The target is a DNA/RNA non-specific endonuclease from Sphingorhabdus, or possibly one domain of it. Its site spans helices, strand residues and loops, and is rich in arginine and lysine, whose side chains offer both positive tips for salt bridges and long stems for packing.

Target sequence: MVRSGGYNFSRDFEGRSGPASGELRLQPNQKRSRSAQRNAGKPDRKPSDHGGHLIAREFGGPEIPENHIAQDAKINRGAYRRLENGWKKALKRGKKVEVEIIPKYTGNSRRPDYIEVKYKVNGKPHRTTVPNIRKGK

The starting design, a 71-residue minibinder: MRERVRRLLTPENRILFDKHIDRFLEEYRENKNDPDFTVYYYISEFMDEMEDIDENFDELFDALYDLFKSQ

All structures and effects on binding described here are judgments from a structure prediction model, not measurements.

The binder initially meets the target through helices 3 and 4 and the loops on either side of helix 3. Each candidate is made from, and compared with, the reference, meaning the best design so far.

Y40F with E45D gives a poorer predicted binder than the start. In binder helix 3, Y40 rests against target S48 and A73, while E45 forms a salt bridge with target R32 and a hydrogen bond with H50. The edits remove a hydroxyl and shorten an acid's reach, and either could be responsible. Neither is kept.

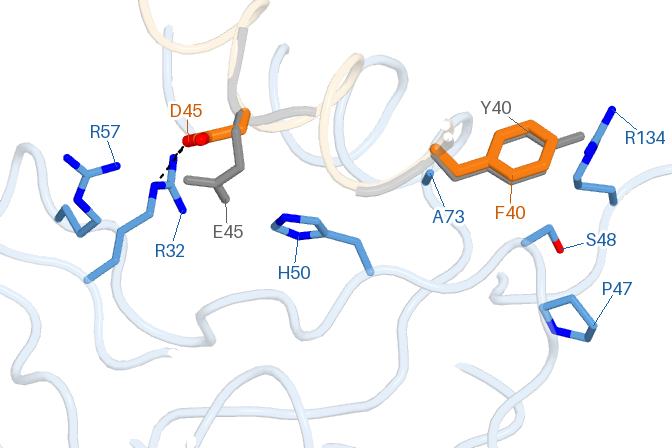
Y40F and E45D near target R32, S48, H50 and A73, with old side chains in gray, new ones in orange and target residues in blue. Throughout, dashed lines are the polar contacts of just the one model drawn; the text follows the consensus of the predictions, so the two can differ.

With D36Y alone, predicted binding is reduced. The binder's loop aspartate pairs with target R38 and K42, and a neutral tyrosine cannot replace those salt bridges, which may explain the loss in this background. The start remains the reference.

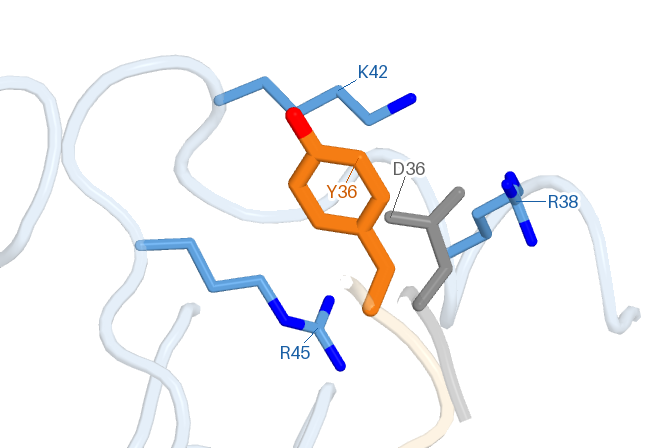
D36Y beside target R38, K42 and R45.

Combining Y41E, E51Y and F57Y makes the modelled interface deteriorate. Binder Y41 lies against target Q37, F57 in helix 4 covers target K74, R77 and G78, and the loop residue E51 has no consistent partner. Disturbed aromatic packing is a plausible cause, but the effects cannot be separated, and all three edits are dropped.

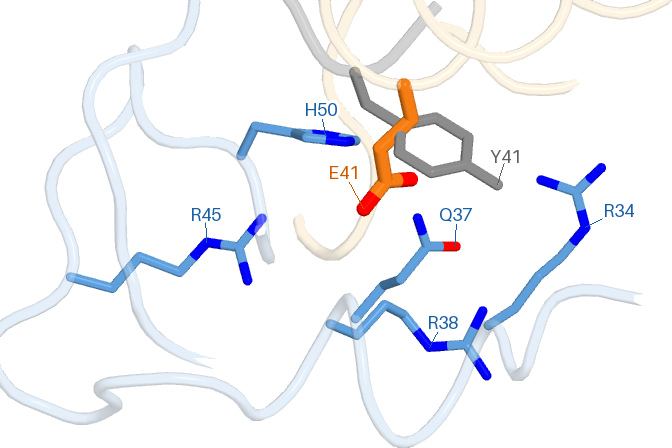
Y41E among target R34, Q37, R38, R45 and H50.

Y41H together with D52E yields a better predicted binder. In helix 3, the histidine packs against target H50, where the tyrosine met Q37. In the following loop, the longer acid stays against target N85, gives up its hydrogen bond there and switches its salt bridge from K88 to K89. Binder S44 also trades packing against target R77 for hydrogen bonds to N76 and, through backbone, R77. The gain cannot be assigned to either edit alone, and both enter the reference.

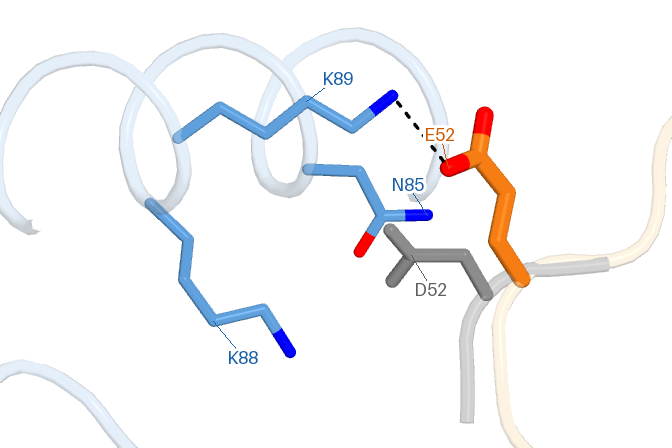
D52E with target N85, K88 and K89.

For F24Y, D36Y and M50F, the modelled interface improves. Binder Y36 gives up the aspartate's salt bridges but lies along target R38 and K42, keeping the backbone hydrogen bond to R45. Position 24 in helix 2 has no lasting target contact before or after, and F50 only grazes target R81, to which M50 made a backbone hydrogen bond. Since D36Y alone is unfavorable in the starting design, its effect may depend on context, or its companions may outweigh it; the contacts do not settle this. All three are carried forward.

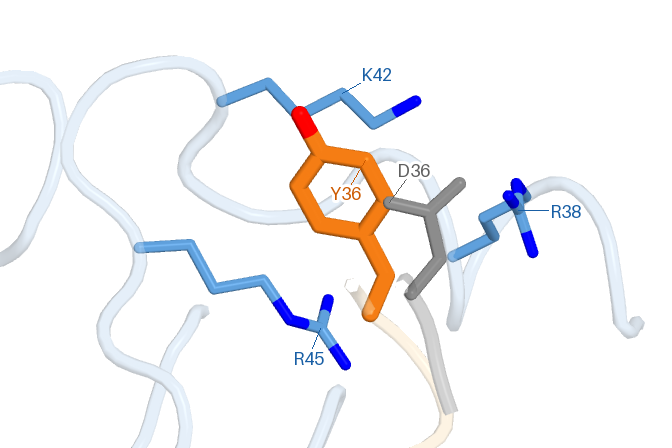
D36Y and the surrounding target residues R38, K42 and R45.

The candidate carrying T38W and F61Y is far less likely to bind, by the model. The binder's loop residue T38 touches target P47 and hydrogen bonds to its backbone, while F61 in helix 4 sits against target A73 and K74. Tryptophan removes the threonine hydroxyl and adds considerable bulk, and tyrosine makes the ring at 61 more polar. The model cannot place this candidate reliably, so either explanation is tentative, and the reference stands.

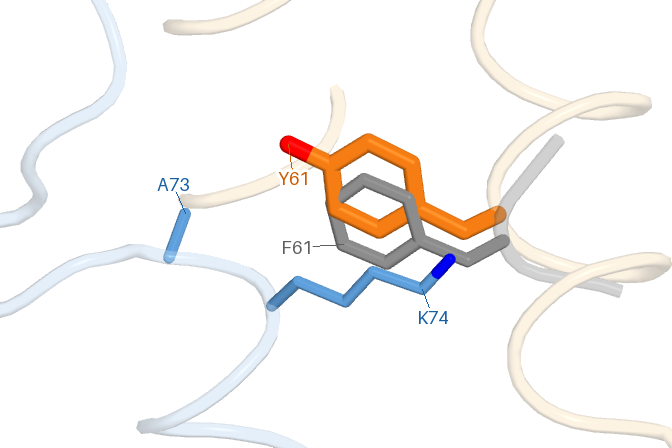
F61Y overlaid on the reference pose, by target A73 and K74.

M47W is expected to reduce affinity sharply. The methionine in binder helix 3 lies against target R77, and a flexible chain may fit along that arginine in a way that a broad, rigid indole cannot. M47 stays.

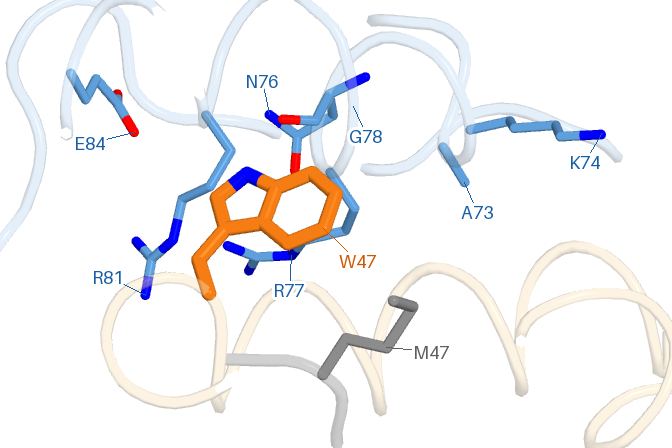
M47W overlaid on the reference pose, amid target K74, N76, R77, G78 and R81.

With D34L, Y42F and E45D, predicted binding falls steeply. Binder D34 forms a loop salt bridge with target R38, Y42 only brushes target R34, and E45 engages target R32, Q37 and H50. Leucine removes a charge, and aspartate may fall short of the glutamate's partners. E45D has now appeared in two unfavorable candidates, though never alone. The set is discarded.

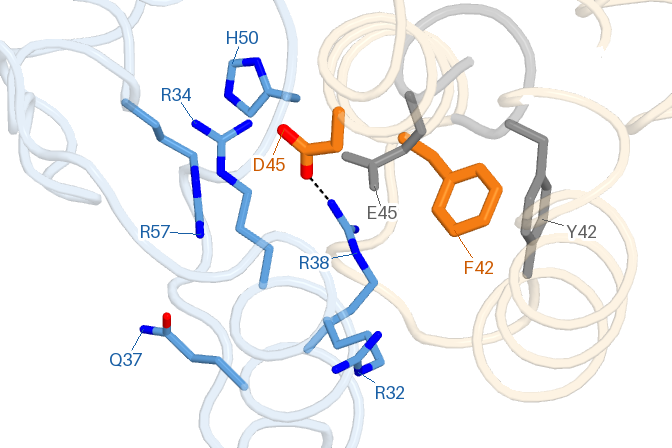
E45D and Y42F facing target R32, R34, Q37 and H50.

F37M makes a much poorer predicted binder. This phenylalanine, in the binder loop before helix 3, nestles against target R34, Q37 and R38. Methionine is also hydrophobic, so the result suggests that the ring's flat shape matters. The edit is not retained.

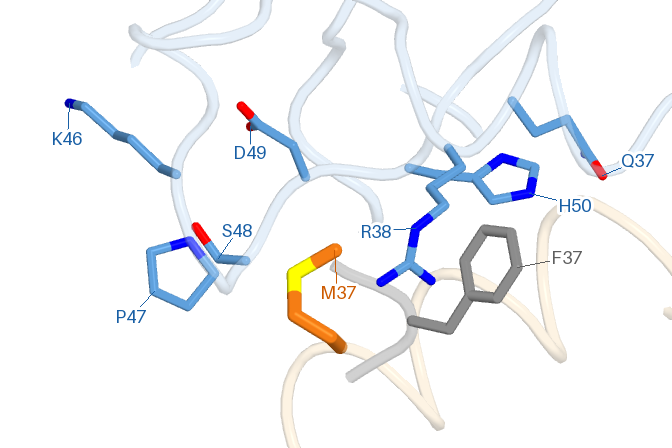
F37M overlaid on the reference pose, near target Q37, R38, P47 and H50.

Under M47Y, the modelled interface deteriorates badly. Like tryptophan, tyrosine puts a stiff ring where the binder's methionine meets target R77, strengthening the inference that this spot suits a slender side chain. The reference is unchanged.

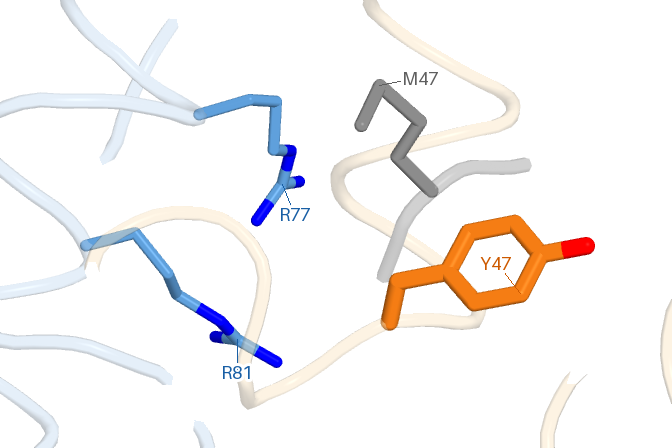
M47Y overlaid on the reference pose, next to target R77 and R81.

F37E, M47L and E52K together leave predicted binding greatly reduced. The binder loses its ring against target R34, Q37 and R38, acquires a branched side chain at the position facing R77, and reverses the charge that pairs with K89. Any of these could hurt, so leucine at 47 cannot be judged separately. None is adopted.

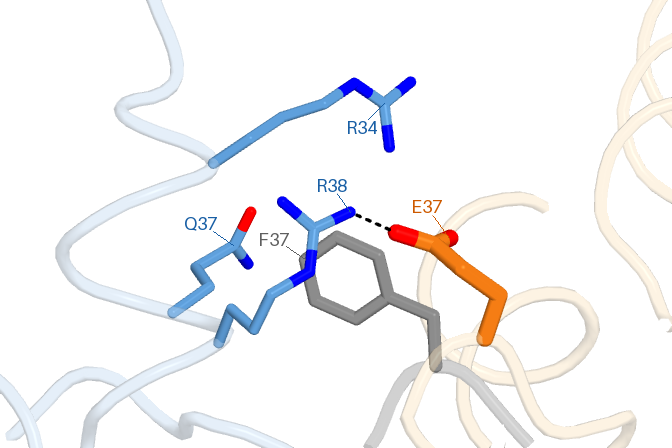
F37E with target R34, Q37 and R38.

Pairing E27A with F37L is expected to weaken affinity substantially. E27, in binder helix 2, has a salt bridge to target R34 that alanine cannot make, and leucine replaces the ring that packs against the same arginine. Both changes may loosen the hold on this target helix, and both are set aside.

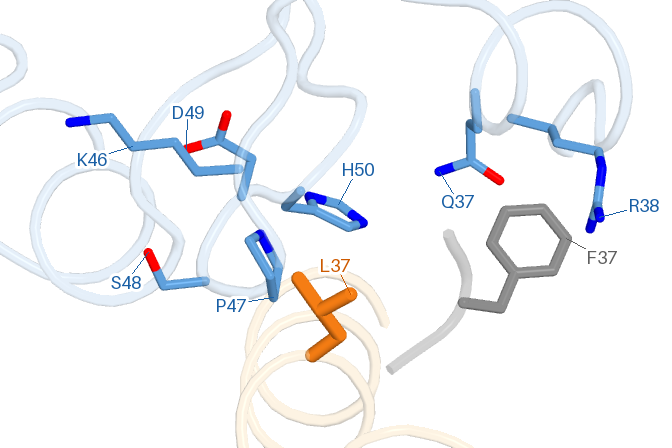
F37L overlaid on the reference pose, by target Q37, R38, P47 and D49.

With F61W, predicted binding is improved. The larger ring in binder helix 4 keeps its packing against target A73 and K74 and adds a hydrogen bond to the backbone of K137, something an indole NH can offer and phenylalanine cannot. Binder Y40 leaves target A73 and meets K137, while binder Y65 packs against that lysine and D66 forms a salt bridge with it. Recruiting K137 probably accounts for the gain, and this candidate becomes the reference.

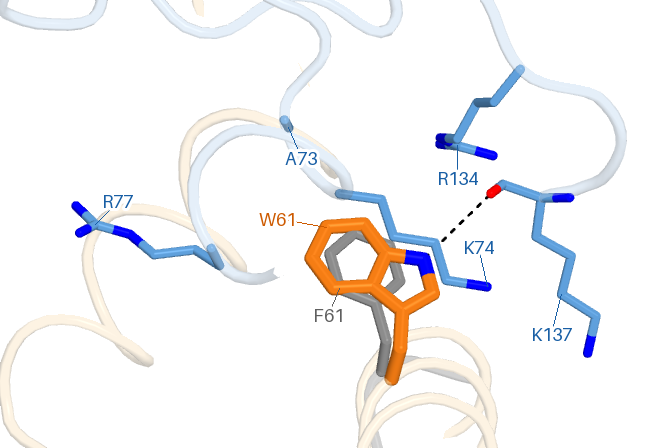
F61W among target A73, K74, R77, R134 and K137.

D34N, Y40F and F57Y produce a far poorer predicted binder. Asparagine neutralizes the binder's partner for target R38. The ring facing target S48 and K137 loses a hydroxyl, while the ring against K74, R77 and G78 gains one that may be hard to bury. Each edit looks conservative, but none is tested alone, and none is kept.

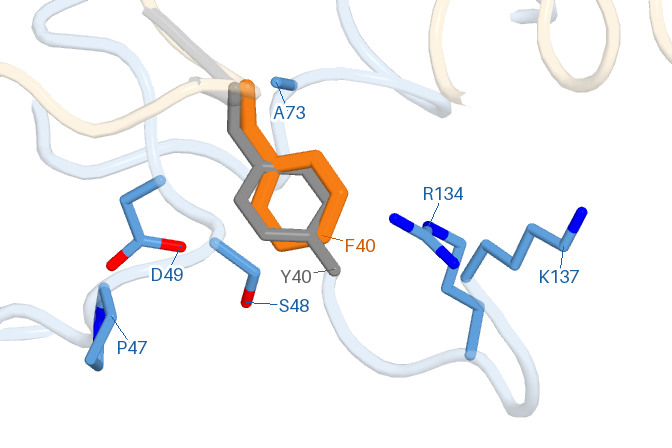
Y40F overlaid on the reference pose, with target S48, A73, R134 and K137.

After F37A and D66Q, the design is much less likely to bind, by the model. Alanine strips away most of the side chain that contacts target R34, Q37 and R38, and glutamine removes the helix 4 charge paired with target K137. The earlier F37M result points toward position 37, although D66Q may contribute. The reference holds.

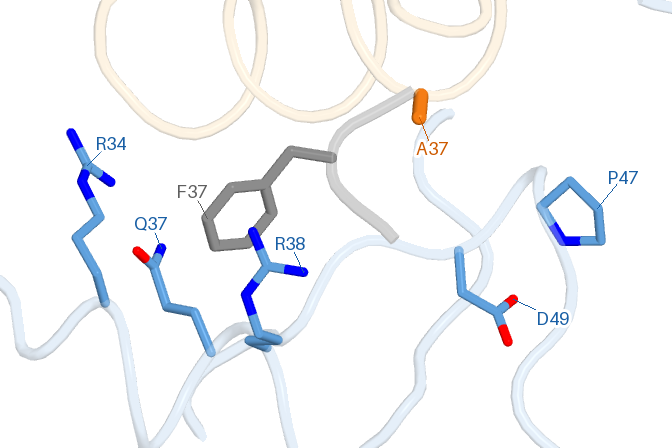
F37A overlaid on the reference pose, beside target R34, Q37 and R38.

F37L on its own causes a large drop in predicted binding. Binder E27 is intact here, so replacing the ring is sufficient for the loss. Leucine, like methionine, apparently cannot reproduce its fit against target R34, Q37 and R38, and F37 is retained.

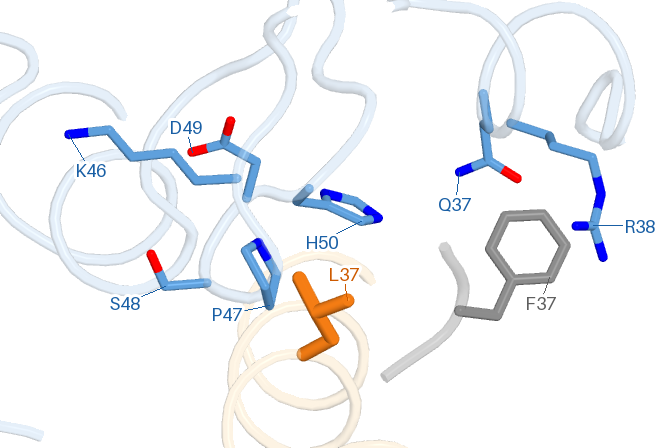
F37L overlaid on the reference pose, near target Q37, R38, S48 and H50.

The best design overall is the candidate that introduces F61W. It carries F24Y, D36Y, Y41H, M50F, D52E and F61W, and is a far better predicted binder than the start, with a confidently modelled interface.

Final sequence: MRERVRRLLTPENRILFDKHIDRYLEEYRENKNDPYFTVYHYISEFMDEFEEIDENFDELWDALYDLFKSQ

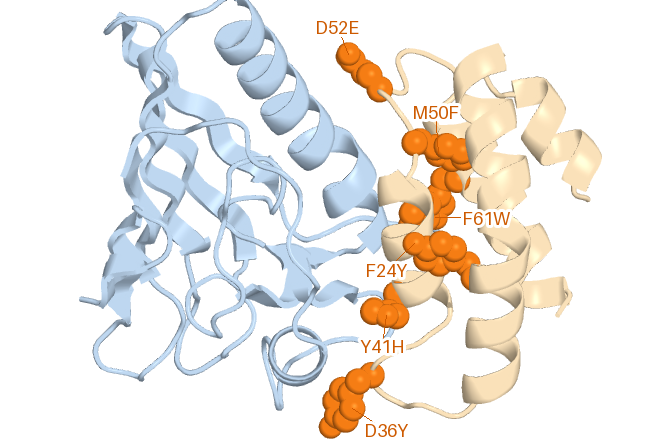
The final complex, with the target in pale blue, the binder in pale orange and side chains that differ from the start as orange spheres.

The predictions favor a binder that combines acids for this target's positive charges with closely fitting side chains along its arginines and lysines. Single edits give the clearest guidance: phenylalanine at binder position 37 against target R34, Q37 and R38, methionine at 47 against R77, and tryptophan at 61 reaching from A73 and K74 to K137. Binder H41 and E52 are favored as a pair, and Y36 only as part of a combination.

The modelled polar network joins binder D34 to target R38, E45 to R32, R34 and H50, E52 to K89, and D66 to K137. Support for those acids, and for binder T38, Y40 and F57, comes from contacts and combined edits. Binder S44, D48 and D58 are never varied but look worth preserving, especially D48 among target R32, R57, R77 and R81. The predictions argue most directly against non-aromatic replacements at 37 and large rings at 47 and, less certainly, against bulk at 38, a hydroxyl at 57, or shortening, neutralizing or reversing the acids of that network.